Student: How does an antibody grip a site that mixes charged side chains, exposed hydrophobic groups and a strand's backbone?

The target is a polymerase beta nucleotidyltransferase domain-containing protein from Desulfobacteraceae: MPLTFGFHMDSTLNDLKQYLLRDHNTCFALIFGSHASGHARHNSDLDLALWFRDPPQGLALLDMINTLSNISQKEVDLVALNSASAFLRHQIIKEGIRFLIKDSVSYRQFREKTMIDYDIYKHLTGLHSND

The starting Fv is: VH: QVQLVQSGAEVKKPGASVKVSCKVSGYTSIGYSLHWVRQAPGKGLEWMGGFDADIGELIYAQKFQGRVTMTEDTSTDTAYMELSSLRSEDTAVYYCATSVQRAGSESLLDPWGRGTLVTVSS VL: QSALTQPPSASGSPGQSVTISCTGTSSDIGGDSDVSWYQQHPGKAPKLMIYEDSKRASGVPDRFSGSKSGNTASLTVSGLQAEDEADYYCSSWDDKDRITVFGTGTKVTVL

Folding the sequences together gives this model.
């Protein structure tokens, strides 16, 4: 059964959303990769990108990945958007979907900053893209 | 391609209820949600409610709170909007529309159903 | 309950440009919420034309352009053609009430 946000959500993805709603450190969350494009298989990794108030590092990051993986019953690949490259942030915005937006102002600022940073990245690296 | 097929036109008397259906087909992404918008003859578009996937809540526009119920049947991929205590001013075309949850956008309704005319007359 | 304010009508001759304003508040457009624009021909469902303030939806010609500044968004239709005669609605997200709001609508007439 295909997943929908707000219509036909997988019960484990709904559990994940409820967990993140209660987690004060999470400002917003995006899904990208195969689950965002509709090409996910049963055993596909869940590509999850989060913006944190205070980004976890080291063991705290591993603990979070394990927690999210247990809740979703999937192998979670977690991107902390706070420190992600301009290229990766741009790709996630271009191809990803909104999973949870608790702070709309932070999310709009993130989108605006990402476009600025990506334009700089393209200029410095000599890449030309109509993305 | 996502397609939204709505139930046929209905004629109701004041005080009755109407339940409009919207069957979703061609869905291949987890990035869709579904909203209801109505339009009285010669009038503008009026958002009635929908599931706000950004916060995981079903939200009804305040004007319709207490009279509207939005539900789904996952076995048939069909959404329903039920409006009770109908009045003549509820005569309108009722649309379902999907909200694409693309990371780069907000407040985006595409595609739309063709609409269901509900006429409320004595 | 607030709606985004649009002029009730606008008109132009073929080949001219028309610009439709859409004015909101600090809780929607003024809070930098994305603006979408919809075109509606008589008897038809609305069709998405512009999203994210200025991006054209698939199949929408280059003569449609959108912009946003402060509390106001604008849709410009350049090179006006007979098929552009329709009703146009803006839409945005209202952060205060956490709802989708539509503009009051603008009827564009091609003279």
């Amino acid at each position: 059964m295909p997943l929908t946000f707000g219509f036909h959500m997988d019960s484990t993805l709904n559990d994940l959303k409820q967990y993140l709603l209660r987690d004060h450190n999470t400002c917003f969350a995006l899904i990208f990769g195969s689950h965002a494009s509709g090409h996910a298989r049963h055993n596909s990794d869940l590509d999850l990108a989060l913006w944190f108030r205070d980004p976890p590092q080291g063991l705290a990051l591993l603990d979070m990945i394990n927690t999210l993986s247990n809740i979703s019953q999937k192998e979670v690949d977690l991107v902390a958007l706070n420190s992600a490259s301009a290229f990766l942030r741009h790709q996630i915005i271009k191809e990803g979907i909104r999973f949870l937006i608790k702070d709309s102002v932070s999310y709009r600022q993130f989108r605006e900053k990402t476009m600025i940073d990506y334009d700089i990245y393209k200029h410095l690296t000599g890449l030309h893209s109509n993305d | 391609q996502v397609q939204l097929v709505q139930s046929g036109a209905e004629v109701k008397k004041p005080g009755a209820s109407v339940k409009v259906s919207c069957k979703v087909s061609g869905y291949t992404s987890i990035g869709y949600s579904l909203h209801w918008v109505r339009q009285a003859p010669g009038k503008g578009l009026e958002w009635m409610g929908g599931f706000d996937a950004d916060i995981g809540e079903l939200i009804y526009a305040q004007k319709f709170q207490g009279r509207v119920t939005m539900t789904e049947d996952t076995s048939t991929d069909t959404a329903y909007m039920e409006l009770s205590s109908l009045r003549s001013e509820d005569t309108a075309v009722y649309y379902c529309a999907t909200s694409v949850q693309r990371a780069g956008s907000e407040s985006l309704l595409d595609p739309w159903g063709r609409g269901t005319l509900v006429t409320v007359s004595s | 309950q607030s709606a985004l304010t649009q002029p009730p009508s606008a008109s132009g001759s073929p080949g001219q440009s028309v610009t439709i304003s859409c004015t909101g508040t600090s809780s929607d457009i003024g809070g930098d919420s994305d603006v979408s624009w919809y075109q509606q021909h008589p008897g038809k469902a609305p069709k998405l034309m512009i999203y994210e303030d200025s991006k054209r939806a698939s199949g929408v010609p280059d003569r449609f352009s959108g912009s946003k500044s402060g509390n106001t968004a604008s849709l410009t239709v350049s090179g006006l053609q007979a098929e552009d005669e329709a009703d146009y609605y803006c839409s945005s997200w209202d952060d205060k009430d956490r709802i989708t709001v539509f503009g009051t609508g603008t009827k564009v007439t091609v003279l």

Tutor: It has to offset the water that polar groups lose on burial. All structures and binding effects here are computed, not measured. Numbering runs sequentially along each chain; antibody residues are marked heavy or light, and the rest are the target's. Each variant builds on the reference, the best design so far.

Student: Would I regret ordering D to N at heavy position 54?

Tutor: Probably; predicted binding gets worse. In CDR-H2, heavy D54 forms a salt bridge with R98 and pairs backbones with I101. The neutral amide manages only a hydrogen bond to R98, suggesting that charge helps seat this loop.

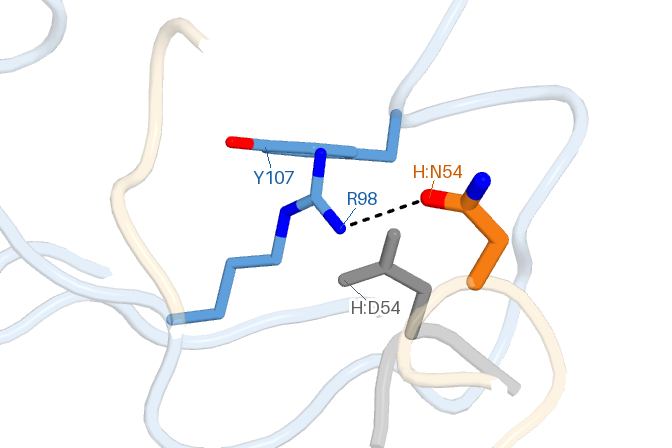
D to N at heavy position 54 near R98, with the old side chain gray, the new orange and target residues blue. Here and below, any dashes link polar atoms that lie close in one sampled model; the discussion ignores those that don't recur across predictions.

Student: After Q to H at heavy 101, S to G at heavy 105, E to Y at heavy 106 and S to Y at light 54, how well does it bind?

Tutor: Probably about as well as before. Heavy H101 and heavy G105 preserve the bonds to R98, while light Y54 makes no lasting contact. Heavy Y106 trades salt bridges with R108 and R111 for packing against R98, which may compensate.

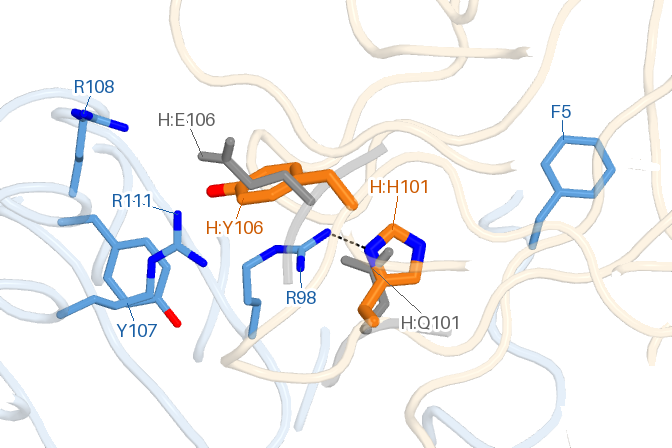
Q to H at heavy 101 and E to Y at heavy 106, with R98, R108 and R111.

Student: Is D to E at light 95 better, worse or a tie?

Tutor: Worse, by prediction. The longer acid still pairs with R108, but light D34 loses its salt bridge to R111. The extra methylene may disturb the surrounding charge network.

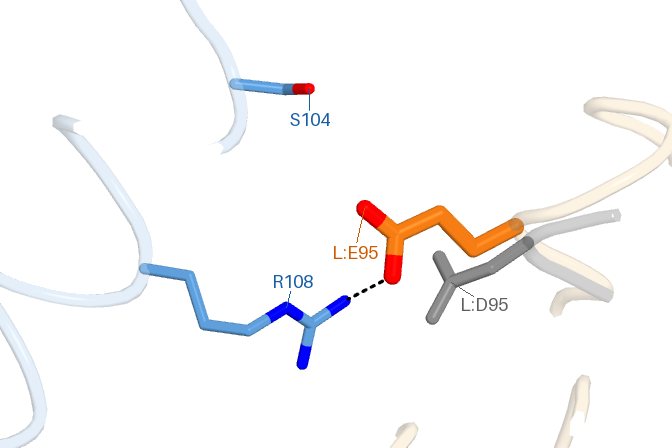
D to E at light 95, with S104 and R108.

Student: Which way does binding move with T to I at heavy 28, S to N at heavy 33, I to F at heavy 55 and S to T at light 33?

Tutor: Downward, in the model. Heavy I28 gains packing against F7 and H8, but heavy N33 and heavy F55 only graze the target. The antibody shifts, and R108 loses its bonds to light 33 and heavy E106. No single mutation can take the blame.

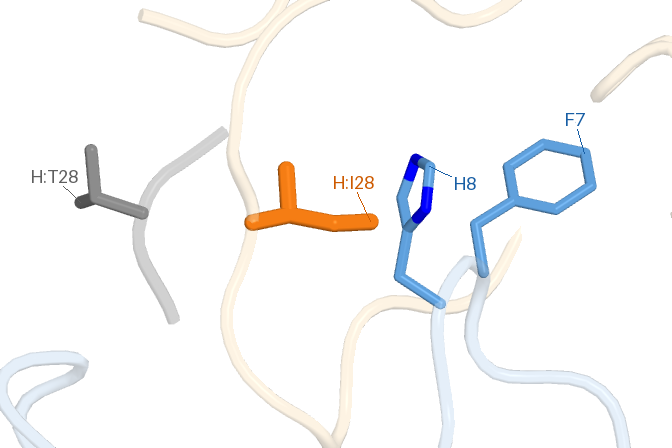
T to I at heavy 28, with F7 and H8.

Student: Does the variant with G to D at heavy 56 bind less well than the reference?

Tutor: No, it is predicted to bind better, and becomes the reference. Glycine hardly reaches K17. Aspartate forms a salt bridge with it, hydrogen-bonds to Q18 and rests against L21, plausibly anchoring CDR-H2 to this helix.

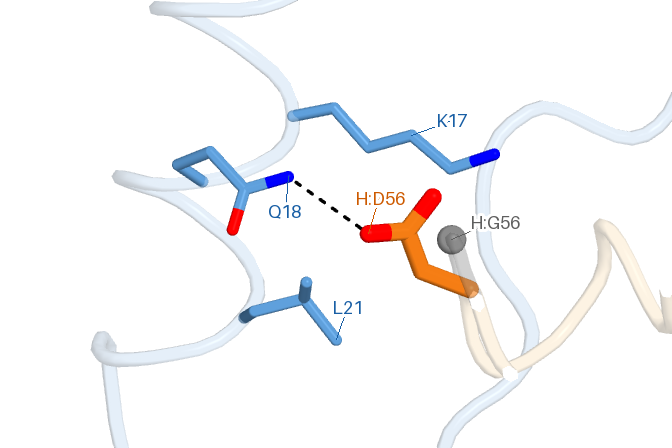
G to D at heavy 56, with K17, Q18 and L21.

Student: What does G to E at heavy 104 do to affinity?

Tutor: It raises predicted affinity, so it carries forward. This CDR-H3 residue keeps its backbone bonds to I93 and R111 and adds packing against I93, while light D95 gains a hydrogen bond to S104. These apparently outweigh heavy D56 losing its K17 salt bridge.

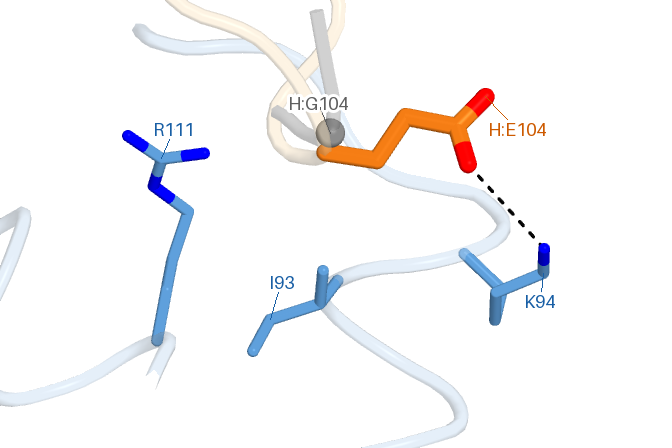
G to E at heavy 104, with I93, K94 and R111.

Student: Would I regret combining E to K at heavy 57, V to S at heavy 100, W to Y at light 93 and D to T at light 94?

Tutor: No, computed binding improves, and all four join the reference. Only heavy S100 makes a steady contact, a backbone hydrogen bond to R98. Elsewhere, light E52 pairs with R111 and light D32 escapes the like charge of E112, although light K55 nears R111. The benefit may be indirect, and credit belongs to the group.

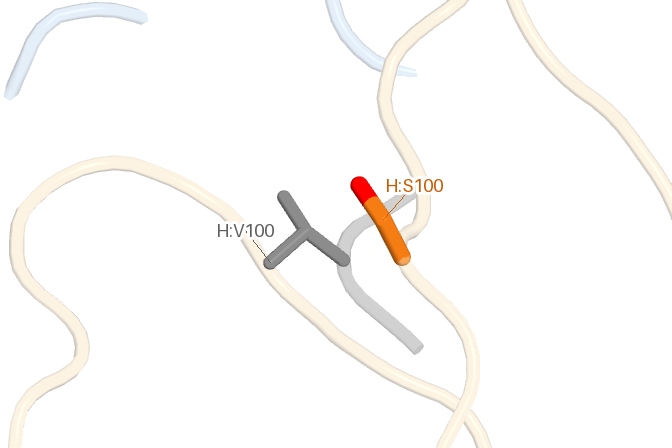
V to S at heavy 100, with no target residue close enough to show.

Student: How well does it bind after S to R at heavy 29?

Tutor: Probably much as before. Serine skims the target around G38; arginine settles against S37 and G38. Heavy V24 and heavy D77 lose contact with F7, perhaps cancelling the gain.

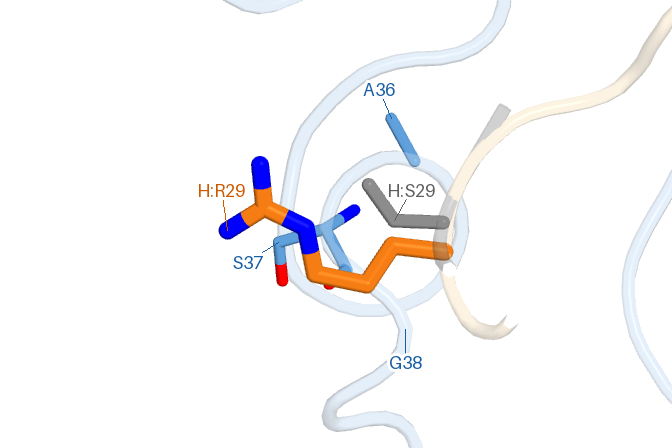
S to R at heavy 29, with S37 and G38.

Student: Better, worse or tie for D to H at heavy 54?

Tutor: Far worse, by prediction. Histidine retains the packing and the I101 backbone bond, but offers R98 a hydrogen bond in place of a salt bridge. As with asparagine, heavy Q101 also loses a bond to R98. Both replacements point to a need for negative charge.

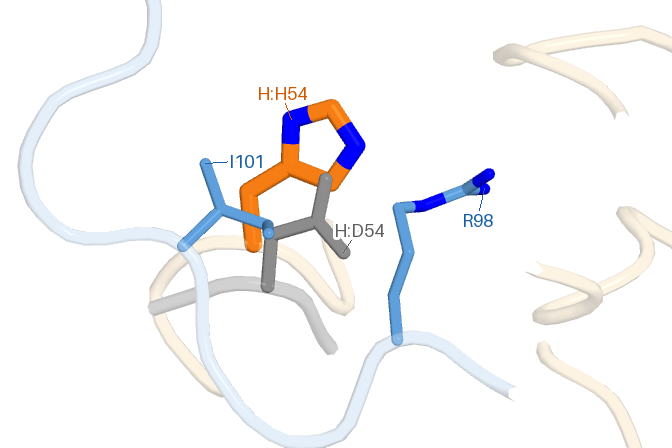
D to H at heavy 54, with R98 and I101.

Student: Where does binding go with E to L at light 52?

Tutor: Nowhere; the prediction stays flat. Leucine gives up the R111 salt bridge, which may be dispensable because heavy E106 also pairs with that arginine.

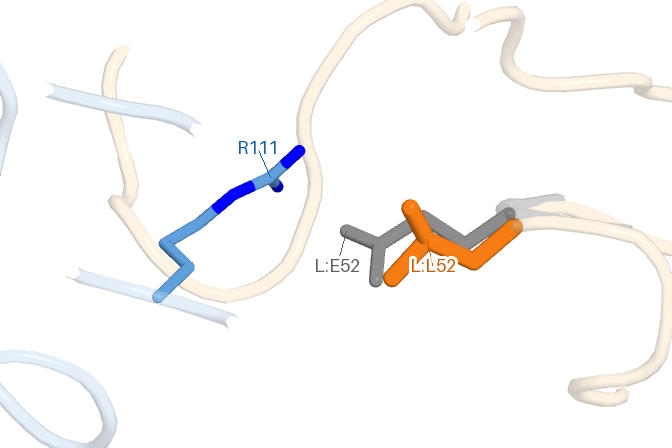
E to L at light 52, with R111.

Student: Does S to E at heavy 105 make it bind less well?

Tutor: No, just as well in the model. The bond to R98 comes from this residue's backbone, which serine, glutamate and the earlier glycine all supply.

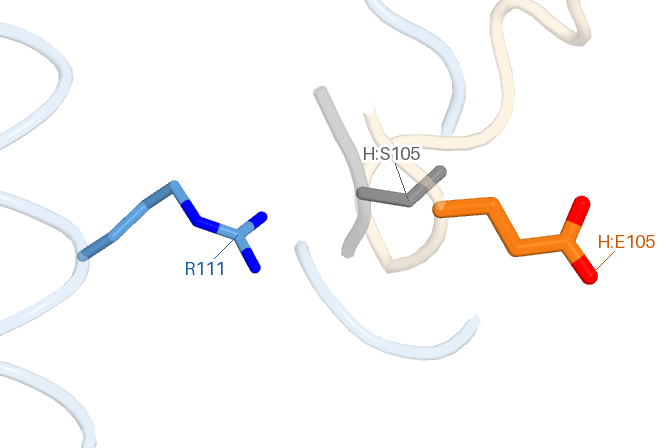
S to E at heavy 105, with R111.

Student: What happens to affinity with S to N at heavy 29, Y to W at heavy 32, Q to M at heavy 101 and R to I at light 98?

Tutor: It is predicted to fall. Heavy N29 gains hydrogen bonds to the backbone of H35 and G38, heavy W32 merely brushes the target, and light I98 makes no stable contact. Heavy M101 keeps its backbone pairing with R98 but cannot replace glutamine's side-chain hydrogen bonds. That is one possible cause among four simultaneous changes.

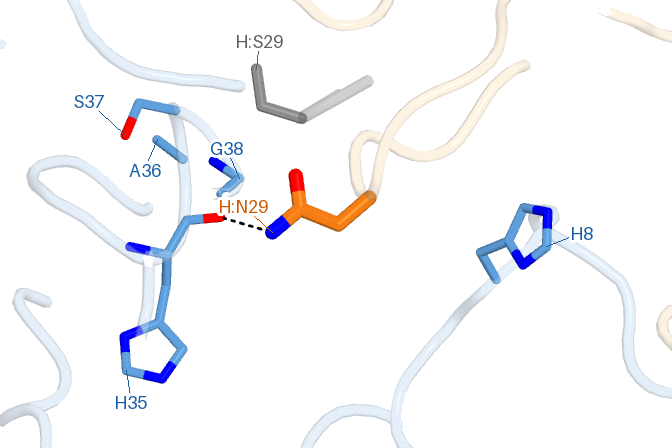
S to N at heavy 29, with H35 and G38.

Student: Would I regret ordering S to F at heavy 29, L to N at heavy 58, D to E at light 34 and Y to S at light 93?

Tutor: Not really; expected binding is unchanged. Heavy F29 only grazes T4 and A36, and the other three make no lasting contact. The salt bridge from light D34 to R108 disappears, and the contacts don't explain why that is tolerated.

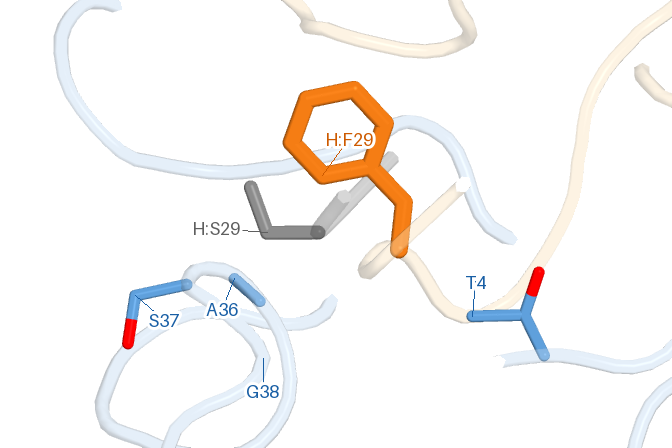
S to F at heavy 29, with T4 and A36.

Student: After A to E at heavy 53, how well does it bind?

Tutor: Probably about as well as the reference. Glutamate keeps the backbone bond to K17, adding a salt bridge there and packing against F7. Heavy E106 loses its hold on R111, possibly offsetting those gains.

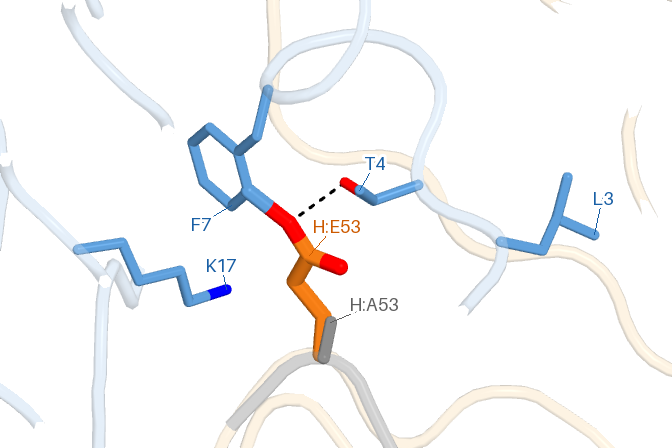
A to E at heavy 53, with F7 and K17.

Student: Which design comes out best overall?

Tutor: The one combining heavy D56, heavy K57, heavy S100, heavy E104, light Y93 and light T94. It is predicted to bind far better than the start, with a confidently modelled interface.

Its sequence is: VH: QVQLVQSGAEVKKPGASVKVSCKVSGYTSIGYSLHWVRQAPGKGLEWMGGFDADIDKLIYAQKFQGRVTMTEDTSTDTAYMELSSLRSEDTAVYYCATSSQRAESESLLDPWGRGTLVTVSS VL: QSALTQPPSASGSPGQSVTISCTGTSSDIGGDSDVSWYQQHPGKAPKLMIYEDSKRASGVPDRFSGSKSGNTASLTVSGLQAEDEADYYCSSYTDKDRITVFGTGTKVTVL

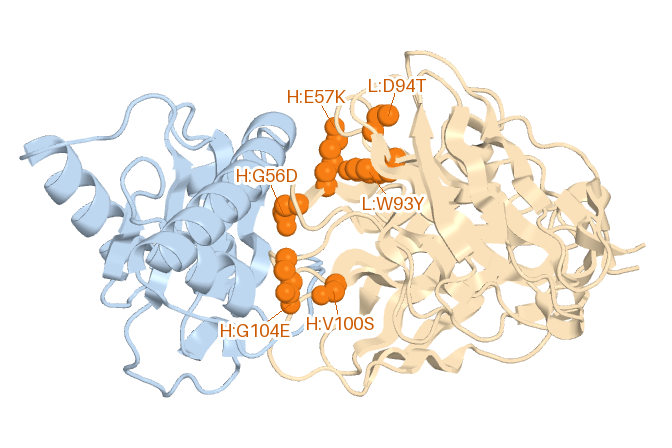
The final complex, with the target pale blue, the binder pale orange and side chains changed from the start as orange spheres.

Student: So what does this target want from a binder?

Tutor: The predictions favor surrounding R98 with aspartate at heavy 54 and hydrogen bonds from CDR-H3. They also favor acids over glycine at heavy 56 and heavy 104, which pair with K17 and K94 in the final model, and the shorter acid at light 95 facing R108. Heavy A103 nestles among L30, I93 and I97, and the heavy framework covers F7, though no mutation directly tests those residues.

Avoid removing the charge at heavy 54 or lengthening light D95. Don't assume that a new contact helps, either: arginine at heavy 29 and glutamate at heavy 53 touch more of the target without a predicted gain.